Student: The target is an unannotated protein from Actinomycetota, possibly just one domain, and the binder is a 91-residue minibinder.

Target: MNATHPLMGSSVLVAGATGGLGRAIGAELARRGAVLTLVSRSAERLGELDLHGARAALDLRSPEACAAAVTTAVGHCGRLDVVINAVGVVAFGALDDLSIDTMEELFLTNTFVPIMLARAALPVLQPGGALVNISGVIAEMNLPGMAAYGASKAAVRSFDQALAREARRRNVRVLDARPPHTETGLAEHPLAGTAPRMPAGLAPAHVATVICDALESGASDLPSTAFTT

Starting binder: NFDISDEEIFEELKELIEELAEADDREDFNETYQDIAEIIRENNFSKELAEELYELLYDKLDSSDDDDFAFAIMMILVVFKAKIEKQEEEQ

Predicted starting complex, target first:
Amino acid sequence: MNATHPLMGSSVLVAGATGGLGRAIGAELARRGAVLTLVSRSAERLGELDLHGARAALDLRSPEACAAAVTTAVGHCGRLDVVINAVGVVAFGALDDLSIDTMEELFLTNTFVPIMLARAALPVLQPGGALVNISGVIAEMNLPGMAAYGASKAAVRSFDQALAREARRRNVRVLDARPPHTETGLAEHPLAGTAPRMPAGLAPAHVATVICDALESGASDLPSTAFTT
Amino acid sequence: NFDISDEEIFEELKELIEELAEADDREDFNETYQDIAEIIRENNFSKELAEELYELLYDKLDSSDDDDFAFAIMMILVVFKAKIEKQEEEQ
């Protein structure tokens, strides 16, 4: 029997809160009555959010910043129930057209940030709580022109599968969310290269709704097929 | 109003997928994708038809040297997988 996991009154940390998907998730969480801690790199963009919550301007590309984000959330609410990592970057192009610096940034941001944030959060997440990482549909299927980006996201999916087994001992769920192409603006601002021509993607609000529904229903995984209409 | 037969569904999807590969601009590309997605949503797929469509879609994905087309085939595969899963739940 799956437990009901209401978001009303829950303490939720949203990393990447000012990005297209992160702000949509934050808005949906607020609508459901969650108590938010909002984290992104830019204090200015955090200040522009029309959301209530604690704010921390942190660059999560270090373990110290990830620990500080978690400490802020616990300090805000006295507890931490859910962590949602919506931090991500993308790059496109043939492998020999991508610089090593771009590849390093893809893995640091897309792969190591989720790992470091999970490492900081898992010991303090409440029983019945959850950790959500967004690996994306690219973690389910491989595409030309996305080898390094796809690899960075596939690593997150693999990490989430293994961590989910460890987290069961703490009664914590680890959700790997793999939404299809979503209109977040990310593809228009790649680290390098040019996005392929893409059909219109999902609305960020729809993706946020699916994630929050999955959290409340006690789901343990969110494949790409869960997001289609 | 008559349902499209399995052969008619397969041939229509195949033609639209070929049209998708040849689309010149973003609006035409998206419109052709949406037509494919609508046919998938509006029709039931026998086991035999579903197997043939999976084979077609994966063959197109595997043989493509066009990043735009490969991305769209991935999106179509997700829509189709979701349709088949929903259809099986309703049986």

What is the site like?

Tutor: The target offers a largely nonpolar loop around Met141 and Leu143, a proline-rich loop from Pro196 to Gly201, and a helix bearing Ser224 and Thr225. The binder meets it mainly with helices 2 and 4. All structures and outcomes here are computed predictions, not assay measurements.

Student: What about swapping binder aspartate 24 to glutamate and asparagine 30 to histidine? They hydrogen-bond to target Arg197 and Ala200, respectively.

Tutor: The mutant ranks far worse. His30 keeps its bond, but Glu24 only grazes Arg197. That lost bond may matter, though the swaps can't be separated.

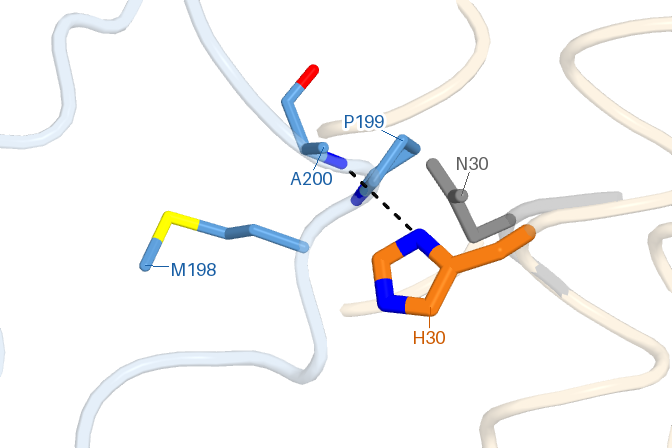
Asparagine 30 to histidine near target Met198, Pro199 and Ala200, with the old side chain gray, the new orange and target residues blue. Dashes in these pictures mark polar contacts in a single prediction; only those that persist from model to model count as bonds in the text.

Student: And arginine 41 to glutamine with alanine 72 to asparagine? Arg41 brushes target Thr229, and Ala72 rests on target Pro199.

Tutor: Predicted affinity is lower. Gln41 has no steady contact, and Asn72 trades Pro199 for a bond to the target's Arg197 backbone, perhaps a poor exchange.

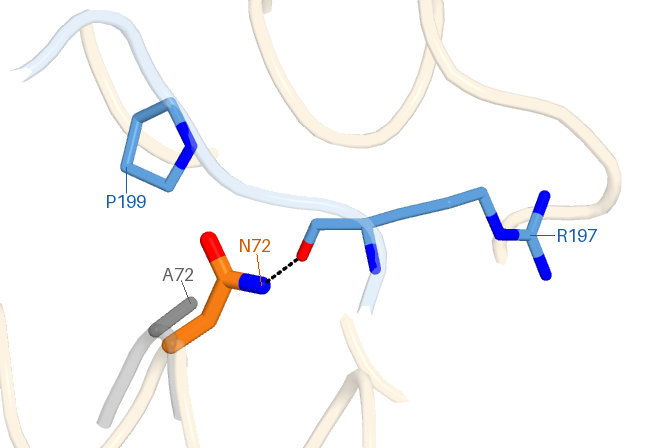
Alanine 72 to asparagine, with target Arg197 and Pro199.

Student: Loop residue Ala23 bonds through its backbone to target Arg197. What does alanine 23 to leucine do?

Tutor: The ranking is about the same. Leu23 keeps the bond, as any ordinary backbone could.

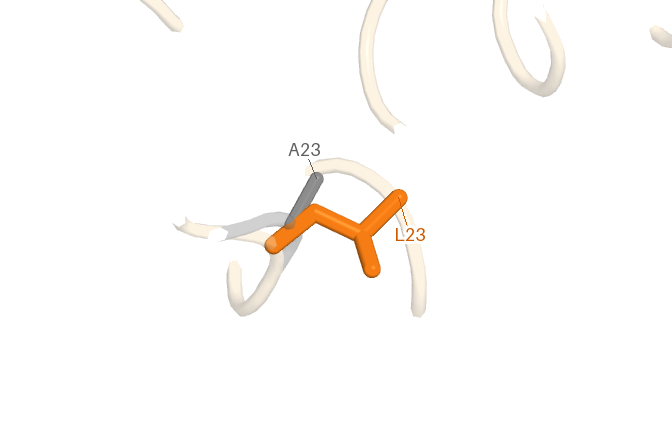
Alanine 23 to leucine, with no target residue close enough to draw.

Student: In helix 4, Met74 lies against target Val137, Met141 and Leu143. How about methionine 74 to glutamine?

Tutor: Predicted affinity is higher, making this mutant the incumbent, our best so far. Gln74 keeps those contacts and hydrogen-bonds to the Met141 backbone. Glutamine probably suits because it has similar reach, plus an amide that can pair with the loop.

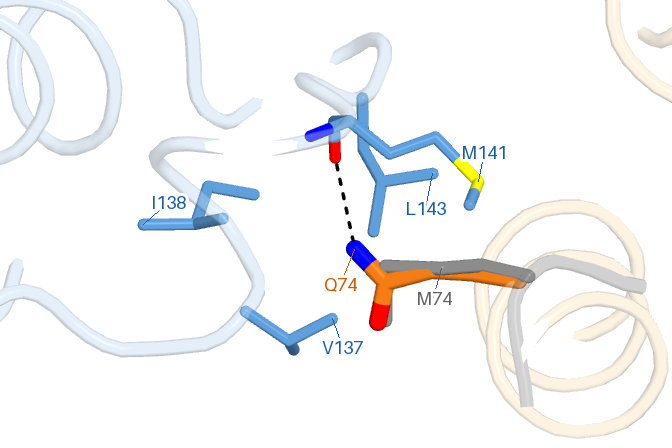
Methionine 74 to glutamine, with target Val137, Ile138, Met141 and Leu143.

Student: Leu77 also touches target Met141. Does leucine 77 to isoleucine matter?

Tutor: It ranks about level with the incumbent. Ile77, equally large and nonpolar, makes the same contact.

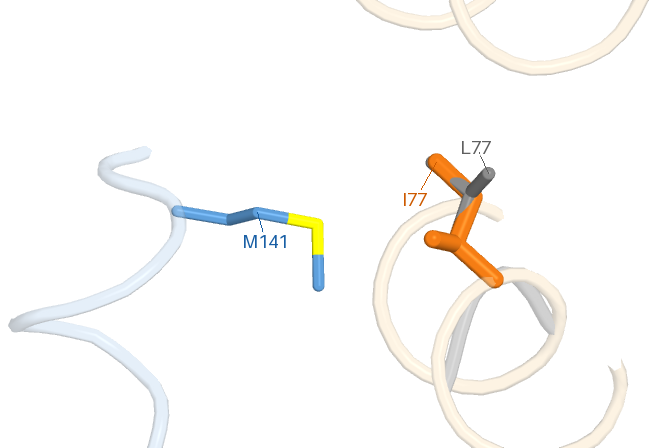
Leucine 77 to isoleucine beside target Met141.

Student: What of leucine 77 to alanine, together with glutamine 34 to glutamate? Gln34 only skims target Ala200.

Tutor: That ranks far worse, and no reliable bound arrangement emerges. Alanine may be too short to cover Met141, but the new charge could also be responsible.

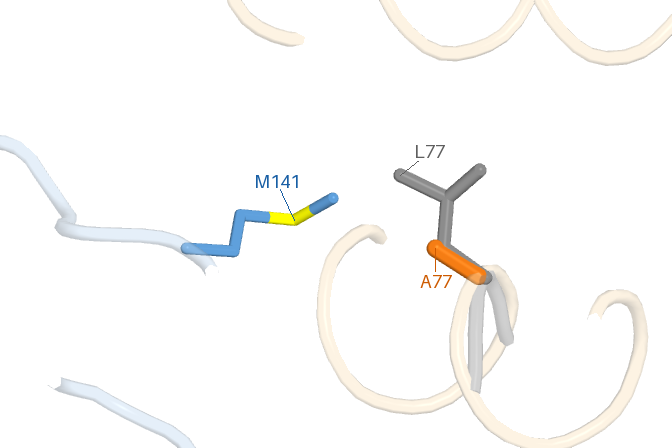
Leucine 77 to alanine beside target Met141.

Student: Suppose we swap alanine 23 to aspartate and arginine 26 to lysine? In the incumbent, Ala23 bonds to target Arg197, while Arg26 hardly reaches it.

Tutor: Predicted affinity is lower. Asp23 retains the backbone bond and Lys26 leans on Arg197, so the contacts don't explain the decline.

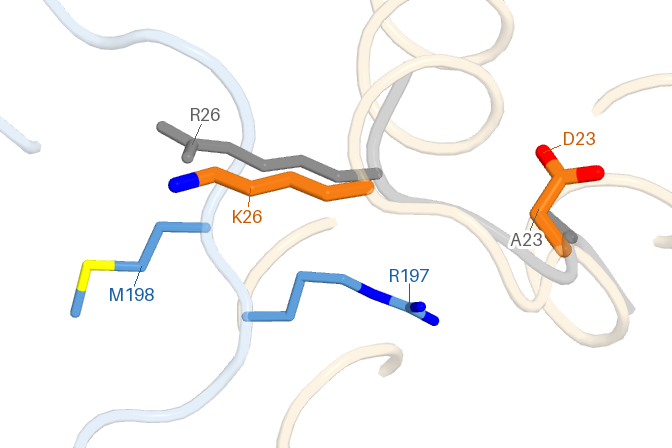
Arginine 26 to lysine and alanine 23 to aspartate, with target Arg197 and Met198.

Student: Back at Leu77, against target Met141, what about leucine 77 to tryptophan?

Tutor: The ranking hardly moves. Trp77 reaches target Glu140 as well as Met141, while binder Phe71 loses target His181. There seems to be room for bulk, but no net reward.

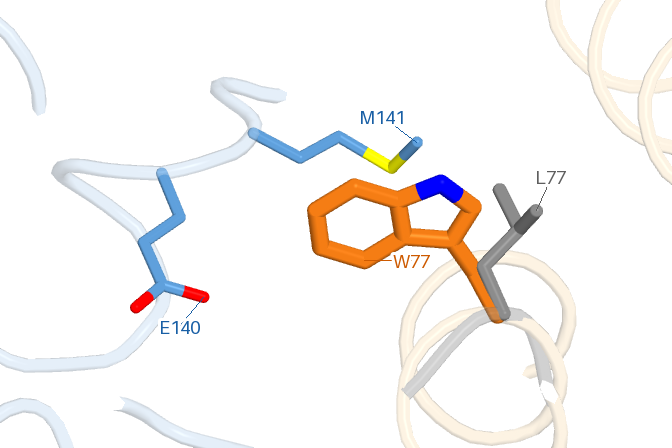
Leucine 77 to tryptophan, with target Glu140 and Met141.

Student: Phe29 sits on target Arg197 and Pro199, and Val78 on target Ser224. How do phenylalanine 29 to tryptophan and valine 78 to proline fare?

Tutor: Far worse in rank, with no trustworthy model of the complex. Proline lacks the backbone hydrogen a helix needs and may distort helix 4, while tryptophan may crowd the target loop.

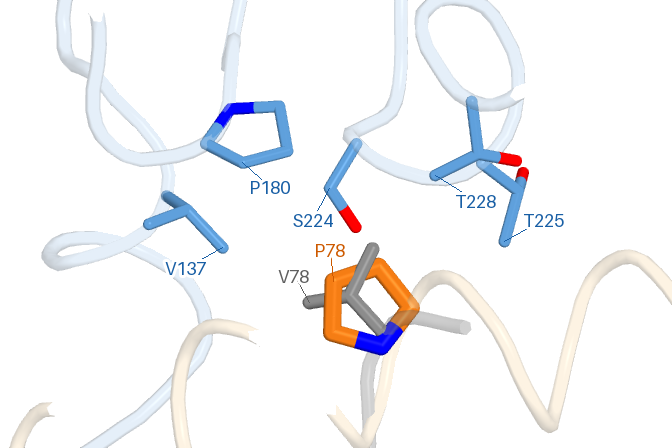
Valine 78 to proline, with target Val137, Pro180, Ser224, Thr225 and Thr228.

Student: And phenylalanine 71 to methionine with alanine 72 to leucine? Phe71 nestles among target Leu143, Met146, His181, Pro196 and Met198, and Ala72 meets Pro199.

Tutor: This mutant ranks far worse, and its placement is uncertain. Leucine may not fit where alanine did, although I can't clear the methionine.

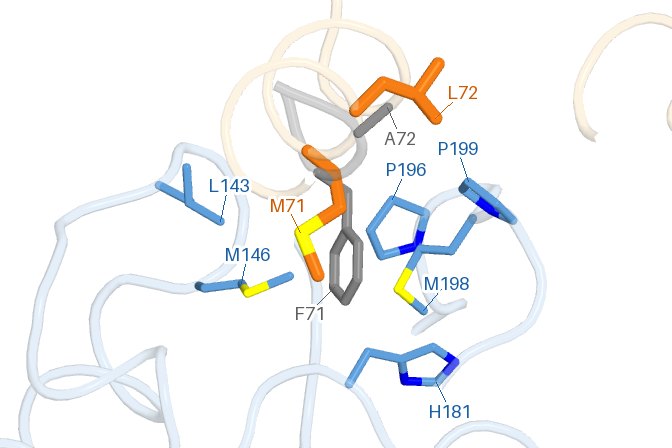
Phenylalanine 71 to methionine and alanine 72 to leucine, with target Leu143, Met146, His181, Pro196, Met198 and Pro199.

Student: Tyr33 covers target Pro199, and Glu85 hydrogen-bonds to target Thr225. What happens with tyrosine 33 to serine and glutamate 85 to histidine?

Tutor: Predicted affinity is much lower, with no convincing docking. Aromatic rings stack well on proline, and serine cannot imitate that. Replacing the glutamate may hurt too.

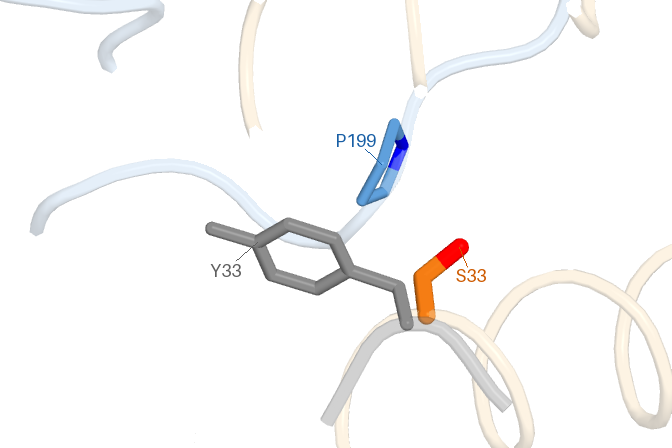
Tyrosine 33 to serine beside target Pro199.

Student: How about aspartate 25 to glutamate with arginine 41 to glutamine? The old residues just graze target Arg197 and Thr229, respectively.

Tutor: It ranks worse. Glu25 remains peripheral, and Gln41 has no lasting contact. Both mutants carrying Gln41 rank worse, which casts suspicion on it without isolating it.

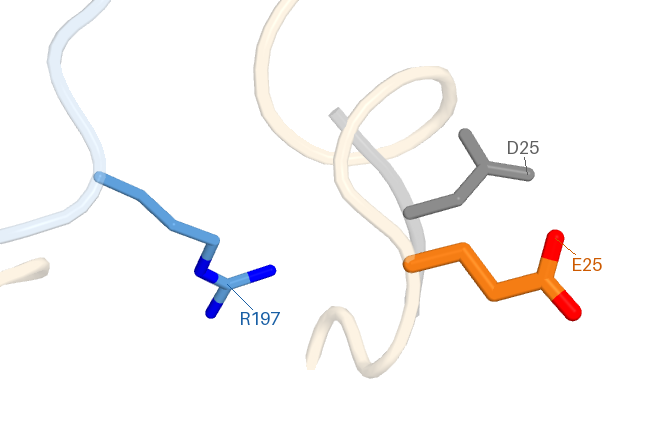
Aspartate 25 to glutamate near target Arg197.

Student: What about arginine 26 to threonine and aspartate 67 to proline? Arg26 brushes target Arg197, and Asp67 skims target Pro144, Gly145 and Pro196.

Tutor: Predicted affinity is higher, so both swaps enter the incumbent. Thr26 settles against Arg197, and Pro67 lightly touches Pro144 and Pro196. Some contacts disappear, including binder Asn30's bond to target Ala200. Removing a positive charge near Arg197 or stiffening the backbone might help, but neither swap is tested alone.

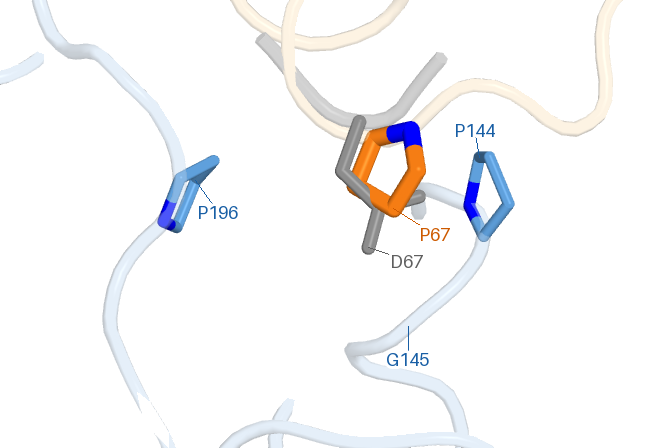
Aspartate 67 to proline, with target Pro144, Gly145 and Pro196.

Student: Take aspartate 25 to threonine with phenylalanine 29 to isoleucine. Asp25 grazes target Arg197, and Phe29 contacts both it and Pro199. What then?

Tutor: Predicted affinity is essentially unchanged, and the incumbent stays. Thr25 remains marginal, while Ile29 keeps both contacts, so a ring seems unnecessary. Binder Asn30 regains its bond, but Ala23 and Thr26 let go of target Arg197.

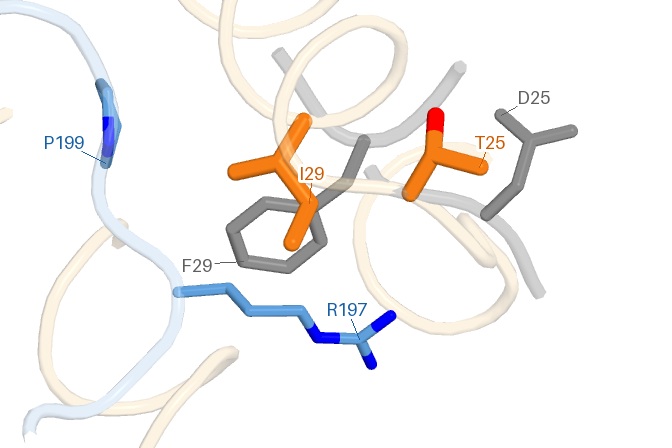
Phenylalanine 29 to isoleucine and aspartate 25 to threonine, with target Arg197 and Pro199.

Student: And phenylalanine 29 to isoleucine with phenylalanine 71 to valine? Phe71 now touches target Leu143, His181, Pro196 and Met198.

Tutor: This ranks better and becomes the incumbent. Ile29 holds the same partners as Phe29, and Val71 keeps all but His181. Binder Asn30 again bonds to target Ala200, and Pro67 closes on target Pro196. Smaller side chains may let the helices seat better. The previous mutant points toward Val71, though the pair may work together.

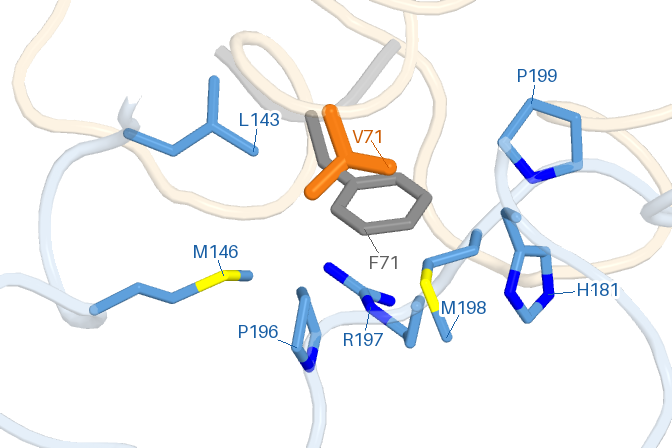
Phenylalanine 71 to valine, with target Leu143, Met146, His181, Pro196, Arg197, Met198 and Pro199.

Student: Val78 rests on target Ser224. What does valine 78 to tyrosine give?

Tutor: Much lower predicted affinity. Tyr78 meets target Pro180 and Thr228 instead, and binder Val71 loses target Leu143. The ring is probably too large here and shifts the helix.

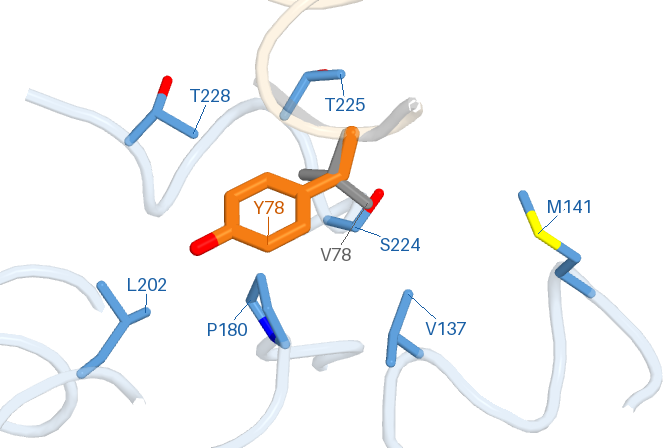
Valine 78 to tyrosine, with target Val137, Met141, Pro180, Leu202, Ser224, Thr225 and Thr228.

Student: What about asparagine 1 to serine and asparagine 44 to histidine? Neither loop position touches the target steadily.

Tutor: The mutant ranks about the same, presumably because the new residues also stay off the interface.

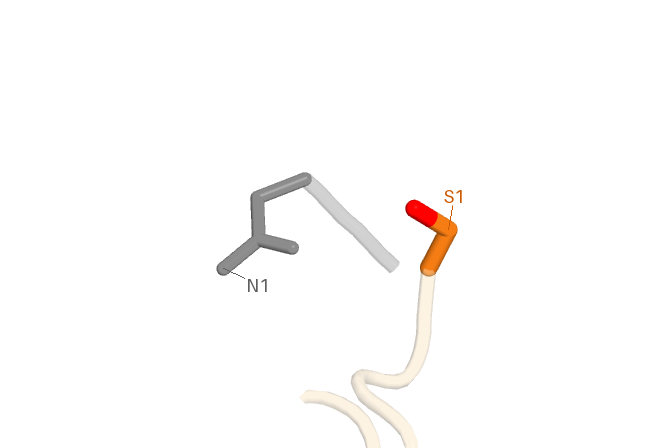
Asparagine 1 to serine, with the old binder overlaid on the new pose and no target residue close enough to draw.

Student: Which design is best overall?

Tutor: The incumbent carrying Thr26, Ile29, Pro67, Val71 and Gln74. It ranks far better than the start, and its predicted interface is confident.

Final binder: NFDISDEEIFEELKELIEELAEADDTEDINETYQDIAEIIRENNFSKELAEELYELLYDKLDSSDDPDFAVAIQMILVVFKAKIEKQEEEQ

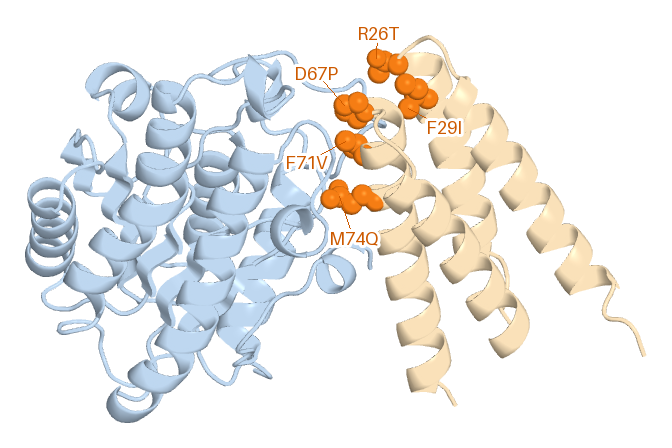
The whole final complex, with the target pale blue, the binder pale orange and side chains that differ from the start as orange spheres.

Student: So what does this target want?

Tutor: The predictions favor compact nonpolar residues along helix 4: Val71 against target Leu143, Pro196 and Met198, Ala72 against Pro199, and Val78 against Ser224. Beside target Met141, they favor glutamine at binder position 74 for packing and a backbone bond, with leucine, isoleucine or tryptophan at 77.

Binder Ile29, Tyr33 and Met75 cover target Pro199, and Pro67 meets target Pro196. The polar anchors are binder Asp24 and Asp68 to target Arg197, the latter through a salt bridge, Asn30 to target Ala200, and Glu85 to target Thr225, though none is tested alone.

The clearest thing to avoid is a bulky ring at binder position 78. On weaker evidence from paired swaps, the predictions also discourage proline there, enlarging Ala72, shrinking Tyr33 or Leu77, and replacing Arg41 with glutamine.